Designing a Minibinder for a DUF5615 Domain

The surface this binder covers is formed mainly by two short stretches of helix and the loop between them, with a more distant loop at one edge. It mixes nonpolar side chains with acidic and basic ones, and belongs to a DUF5615 domain-containing protein from Sphingomonadaceae. Every structure and every effect on binding described here is a computed prediction, not a measurement.

Target sequence: MKFFADHCVPESACKLLEGRGHTVIRLRDVLPTDTPDPIVAKAAQDSDAILLTHDGDFKAVAPRIPIGQRNRFRKLSKVHLAVEHVKSESRLGEAITLVEFEWVSAQKRRDRRVHVVVQPSVIKTHR

Starting binder, 78 residues: QAMRSLRFHLRVMESFIEDGDLENAMVAFVRMAKELREEIEKHGGEHGSELRRIAARLVRLFRRLVRLRRRRRRRRQQ

Structure prediction before any mutation:
Amino acid sequence: MKFFADHCVPESACKLLEGRGHTVIRLRDVLPTDTPDPIVAKAAQDSDAILLTHDGDFKAVAPRIPIGQRNRFRKLSKVHLAVEHVKSESRLGEAITLVEFEWVSAQKRRDRRVHVVVQPSVIKTHR
Amino acid sequence: QAMRSLRFHLRVMESFIEDGDLENAMVAFVRMAKELREEIEKHGGEHGSELRRIAARLVRLFRRLVRLRRRRRRRRQQ
Repeated sequence: MKFFADHCVPESACKLLEGRGHTVIRLRDVLPTDTPDPIVAKAAQDSDAILLTHDGDFKAVAPRIPIGQRNRFRKLSKVHLAVEHVKSESRLGEAITLVEFEWVSAQKRRDRRVHVVVQPSVIKTHR
Repeated sequence: QAMRSLRFHLRVMESFIEDGDLENAMVAFVRMAKELREEIEKHGGEHGSELRRIAARLVRLFRRLVRLRRRRRRRRQQ
């Protein structure tokens, strides 16, 4: 899998993913921290990458669909680390096998989208 | 690093235009224009050949964006 790691994702979480054979693009290495969310979302979607972030809604992509238009980011895959930053590596390590299974399942569907929310005690999946 | 960001934004702007998302294409343009100006100012007005090529391509994409926005307005008025 390919991941786009948002600016706040710790390096230890990136290394965990690379240790499992995944590709990780660290957005802090290529983009300023104030880059608008639609730019990041478009790049991730166009690359078939999973956006790894601490920001739950990724504000610019989910709640603002103009009347008469489809969600332009409906194919965006996202893993939301809804935990404290210090817990990112450990909780991702506990969730990553589920993320991998969800990715394989999504490749059998036409939308090909993964949406996982990692909370302190629960891991939620959305279609 | 700055050159990677400029190339990244340019590619994203073009992709928004191709998808007909002219609003987010404008967001990408505004961001890219700001970054380009900052890069020119940081180097004291000095320009590398790659920076000039990026600027020229940005101008071409902006002209295309303007044309497409004009067509969309005319169609809504008819």

The binder meets the target with its first two helices and the loop joining them. Each trial makes a mutation in the baseline, the best design so far, and is judged against it.

Problem 1. The binder's V12, on the first helix, rests against the target's I39, K42 and A43. What does V12→W do?

Solution. The mutation is predicted to weaken binding greatly, and the binder no longer has a reliably modelled position on the target. Valine sits in the middle of the interface, where there is probably no room for tryptophan's double ring.

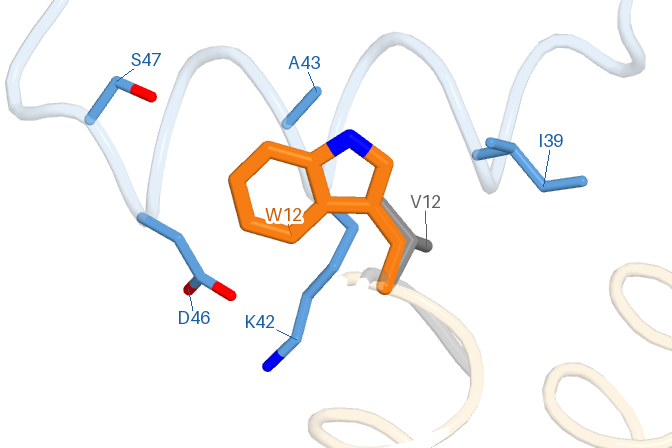
V12→W beside the target's I39, K42 and A43, with the old side chain in gray, the new one in orange and target residues in blue. Each close-up shows one of several predicted models, with close polar atoms joined by dashes; the text follows the consensus of the predictions, so the two can differ.

Problem 2. On the second helix, the binder's R31 lies along the target's P32, D34, P36 and I39, forming a salt bridge with D34. How does R31→L fare?

Solution. Leucine is predicted to weaken binding, and the placement of the binder becomes uncertain. It cannot form the salt bridge, and its branched shape may fit poorly against the target's loop, but without a dependable structure the cause stays open.

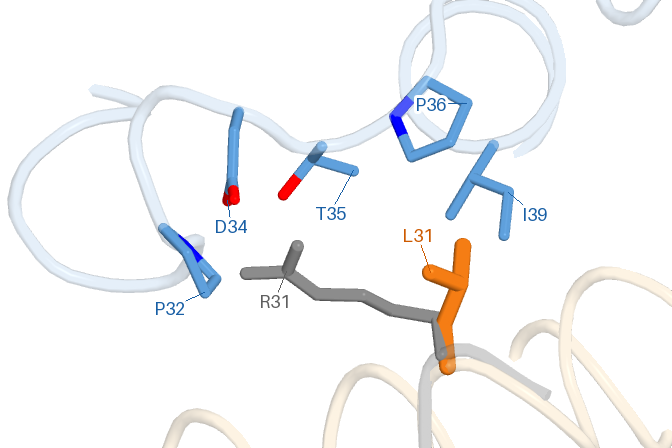
R31→L with the target's P32, D34, P36 and I39.

Problem 3. The binder's H9, on the first helix, touches the target's I39. What follows from H9→M?

Solution. This mutation is predicted to strengthen binding, and M9 enters the baseline. Its contact is with the target's L31 instead. A flexible, nonpolar chain plausibly settles against leucine better than a rigid, polar ring can.

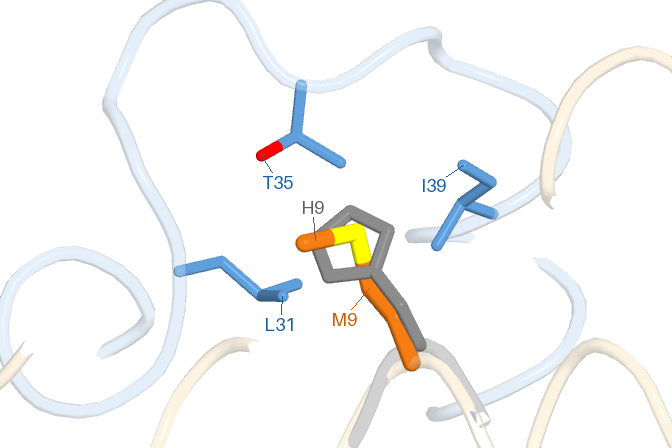
H9→M near the target's L31, T35 and I39.

Problem 4. The binder's E23, early in the second helix, forms a salt bridge with the target's R72. What happens with E23→W?

Solution. Binding is predicted to weaken sharply. Tryptophan only grazes the target's Q69, and the binder's R31 loses touch with the target's P32. The likely cost is that a charge pair is given up while the large ring finds almost nothing to cover.

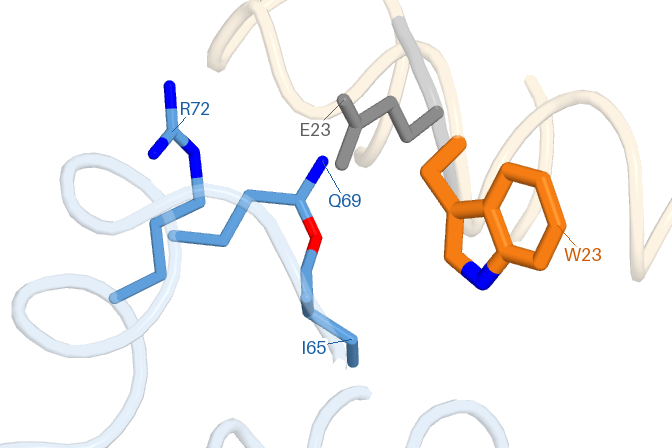
E23→W with the target's I65, Q69 and R72.

Problem 5. Next along that helix, the binder's N24 sits against the target's P38. What is the effect of N24→S?

Solution. Serine is predicted to weaken binding severely, leaving no trustworthy arrangement of the complex. Both residues are polar, but serine is shorter and may fail to reach the proline. That one contact does not readily explain so large an effect.

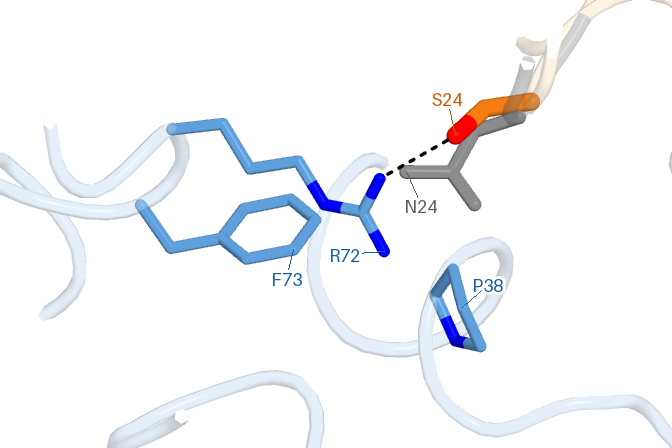
N24→S near the target's P38, R72 and F73.

Problem 6. Return to the binder's E23 and its salt bridge with the target's R72. What about E23→R?

Solution. The charge reversal is predicted to weaken binding. The new arginine holds no lasting contact with the target, as one might expect of a positive charge near another. Both replacements tried here remove the acid, which suggests that its charge matters.

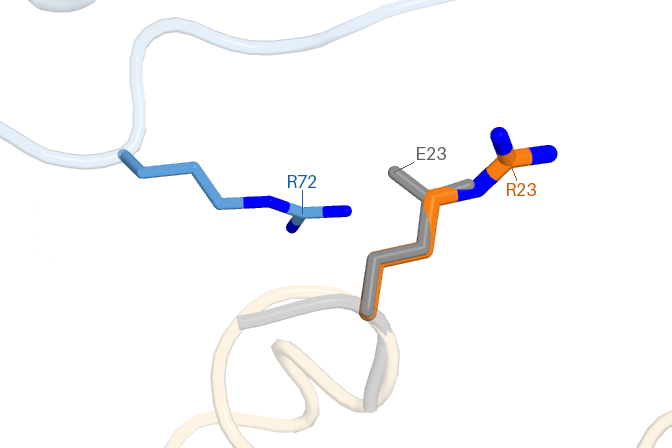
E23→R and the target's R72.

Problem 7. The binder's E35, farther along the second helix, only brushes the target's P32. Where does E35→I lead?

Solution. The change is predicted to strengthen binding, so I35 joins M9 in the baseline. Isoleucine also touches P32 only lightly, while the binder's R31 shifts from the target's P32 to P36. These contacts explain little, though a nonpolar side chain may be a better neighbor for proline than a charged one.

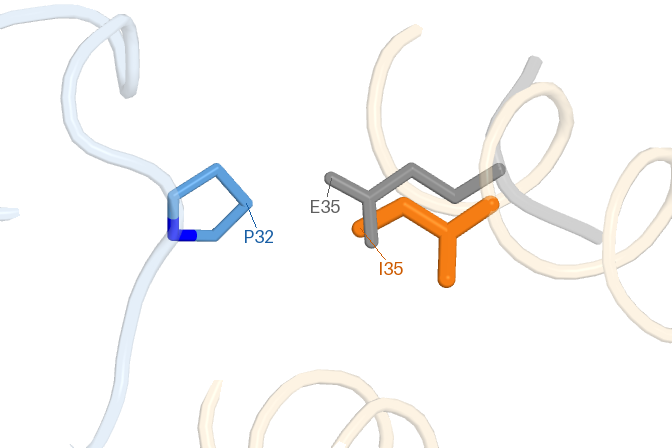
E35→I beside the target's P32.

Problem 8. The binder's F16, late in the first helix, spans the target's P38, I39, K42 and F73. What does F16→L do?

Solution. Leucine is predicted to weaken binding by a wide margin. Of those partners it keeps only K42. The surroundings also rearrange: the binder's V12 and A28 lose the target's I39, while the binder's S15, D19 and V27 gain contacts with the target's K42, R72 and I39, respectively. The broad aromatic ring seems to fill a space that leucine cannot.

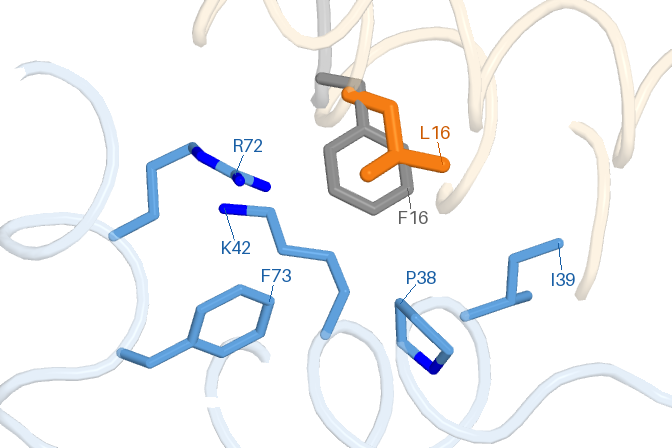
F16→L among the target's P38, I39, K42, R72 and F73.

Problem 9. In the current baseline, the binder's R31 lies against the target's D34 and P36, with both a salt bridge and a backbone hydrogen bond to D34. How does R31→A turn out?

Solution. Alanine is predicted to strengthen binding, and A31 is carried forward with M9 and I35. It keeps the contact with the target's P36, and the binder's I35 now rests firmly on the target's P32. A small side chain may let the helix nestle against the loop, repaying the lost polar bonds. This would also fit the poor showing of the bulkier leucine, although that was tried in an earlier baseline.

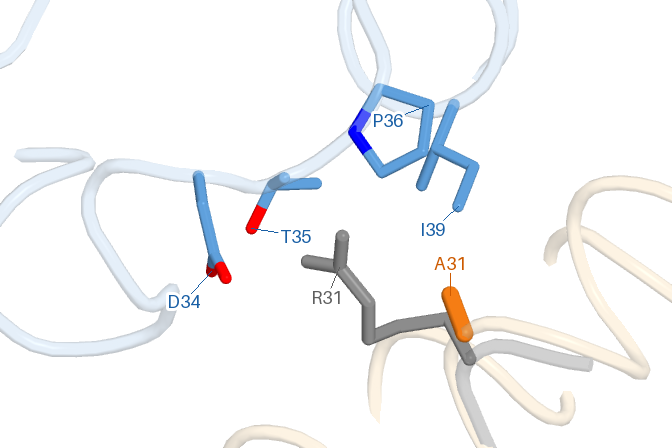
R31→A with the target's D34, T35, P36 and I39.

Problem 10. The binder's M9 now contacts the target's L31 and T35. What comes of M9→Y?

Solution. Binding is predicted to weaken greatly. Yet tyrosine touches the target's L31, P32, T35 and I39, and hydrogen bonds to T35, so the contacts alone do not account for the result. Histidine and tyrosine both trail methionine, suggesting that a stiff ring with a polar group is awkward here.

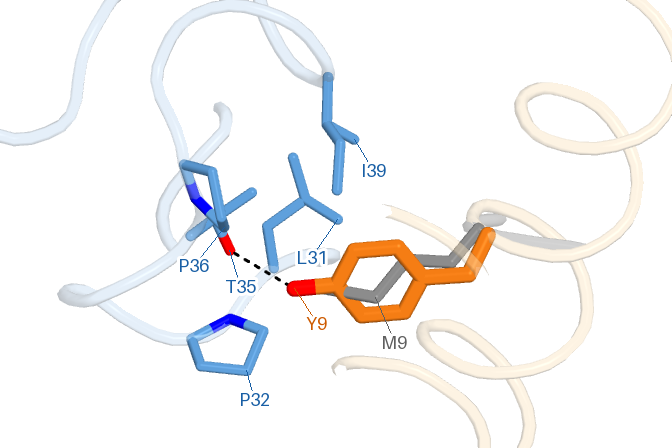
M9→Y among the target's L31, P32, T35 and I39.

Problem 11. Early in the first helix, the binder's S5 hydrogen bonds to the backbone of the target's V30. What does S5→L bring?

Solution. This mutation is predicted to weaken binding substantially. Leucine lies against the target's V30, L31 and P32, but its side chain cannot hydrogen bond. The binder's R4 also loses its bond to the backbone of the target's D29. Farther along, the binder's V12 loses the target's I39, F16 trades the target's P38 for I39, and V27 gains I39. The extra bulk probably nudges the helix out of place.

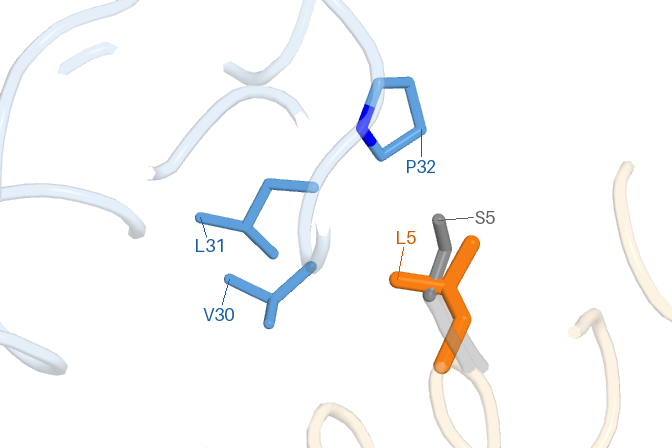
S5→L beside the target's V30, L31 and P32.

Problem 12. The binder's A33, on the second helix, has no consistent contact with the target. What is the result of A33→S?

Solution. The mutation is predicted to leave binding essentially unchanged, and the baseline keeps alanine. Serine makes no regular contact either, so a small change away from the interface apparently matters little.

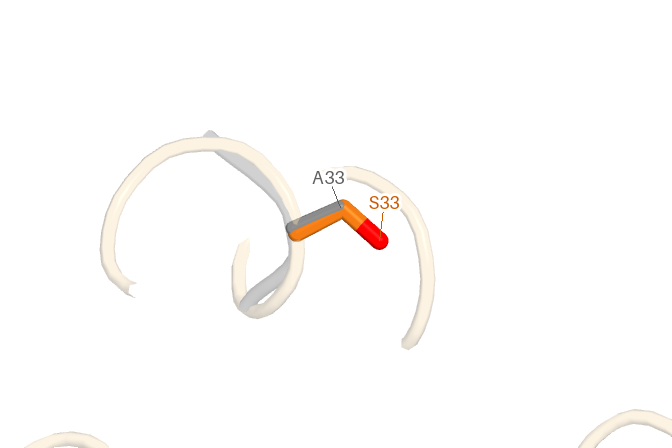
A33→S, with no target residue close enough to be drawn.

Problem 13. At the start of the binder, Q1 skims the target's R28, D29, V30 and L31. How does Q1→S compare?

Solution. Predicted binding stays about the same, and Q1 remains. Serine has no settled partner on the target. The glancing contacts of this chain end were probably worth little.

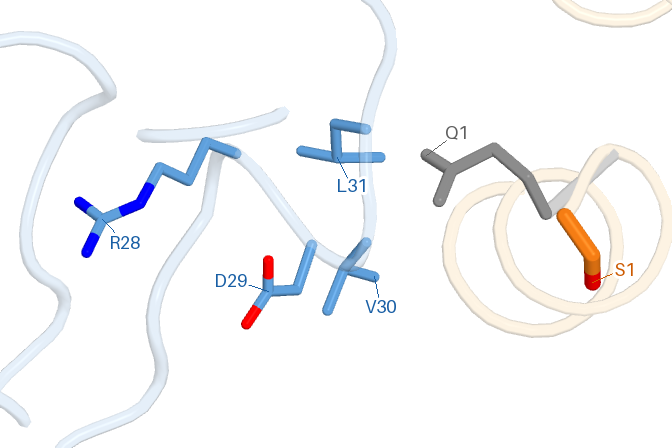
Q1→S near the target's R28, D29, V30 and L31.

Problem 14. On the first helix, the binder's S15 hydrogen bonds to the target's D46. What happens with S15→Q?

Solution. No appreciable change in binding is predicted, so serine stays. Glutamine loses the hydrogen bond and makes only faint contact with the target's K42 and D46. The bond may be cheap to give up because water can take its place.

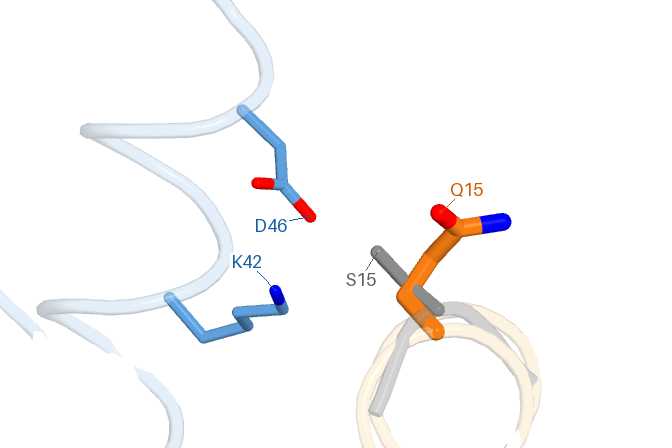
S15→Q with the target's K42 and D46.

Problem 15. Consider again the binder's Q1, loosely touching the target's R28 through L31. What does Q1→N do?

Solution. Asparagine is predicted neither to strengthen nor to weaken binding noticeably, and it is not adopted. Like serine, it forms no persistent contact, again suggesting that this position contributes little.

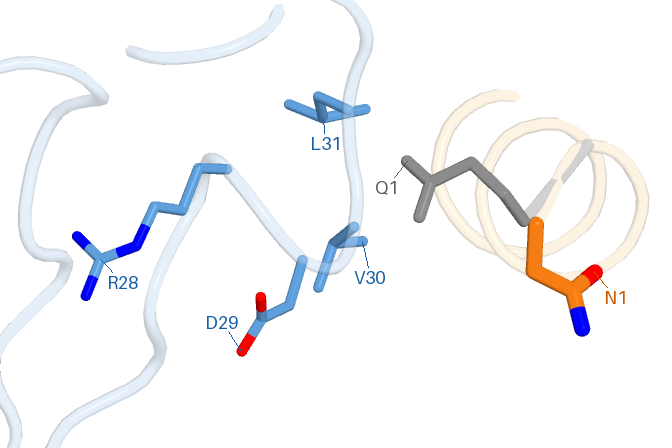
Q1→N near the target's R28, D29, V30 and L31.

Problem 16. The binder's F8, on the first helix, nestles against the target's V30, L31 and A43. What follows from F8→K?

Solution. Lysine is predicted to weaken binding, so F8 stays. The new side chain retains only the target's L31, although the binder's M9 gains the target's P32. A slender chain with a charged tip probably covers this nonpolar patch less well than a ring.

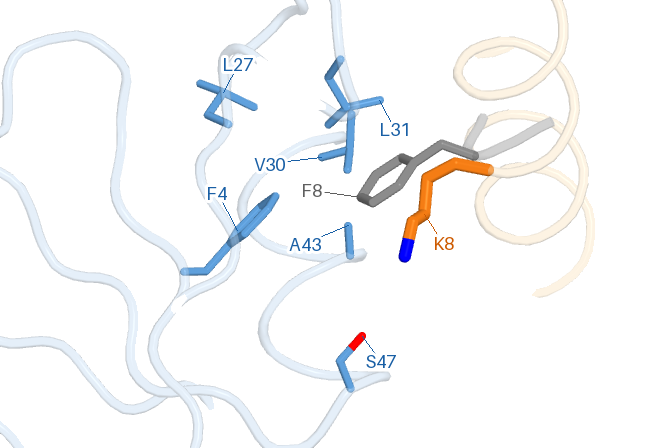
F8→K among the target's F4, V30, L31 and A43.

The best design overall carries H9→M, E35→I and R31→A. It is predicted to bind far more strongly than the starting design, with a confidently modelled interface.

Final binder: QAMRSLRFMLRVMESFIEDGDLENAMVAFVAMAKILREEIEKHGGEHGSELRRIAARLVRLFRRLVRLRRRRRRRRQQ

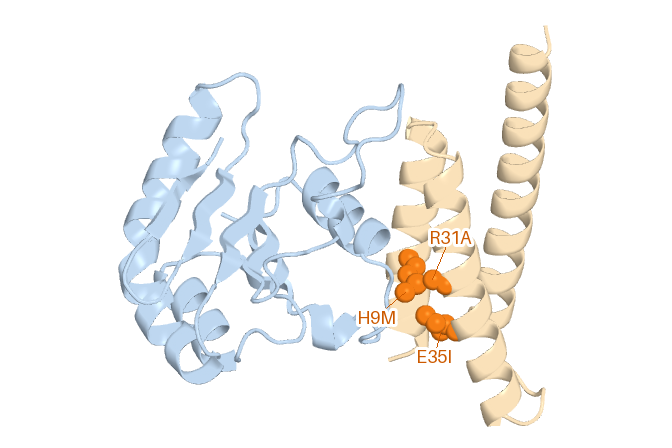
The final complex, with the target in pale blue, the binder in pale orange and side chains that differ from the start as orange spheres.

What does this target want from a binder? The predictions favor a closely fitted nonpolar core on the first helix: aromatic rings at binder positions 8 and 16, a compact valine at 12 and a flexible methionine at 9. Together these cover the target's V30, L31, T35, P38, I39, K42, A43 and F73. On the second helix, they favor a small alanine at 31 against the target's P36 and a nonpolar isoleucine at 35 against the target's P32.

Among polar residues, the predictions favor the binder's S5 for its hydrogen bond to the target's backbone, and N24 beside the target's P38. They also favor an acid at binder position 23, although its salt bridge with the target's R72 is not among the final model's contacts. That model pairs the binder's D19, D21 and K34 with the target's K42, R72 and D34, respectively, but no trial tests those binder residues. Binder positions 1, 15 and 33 tolerate the polar replacements tried.

The changes to avoid in the binder, by these predictions, are large rings at 9, 12 or 23, leucine at 5 or 31, smaller side chains at 16 or 24, and positive charge at 8 or 23. On this surface, a side chain that fits appears to count for more than one that simply touches more of the target.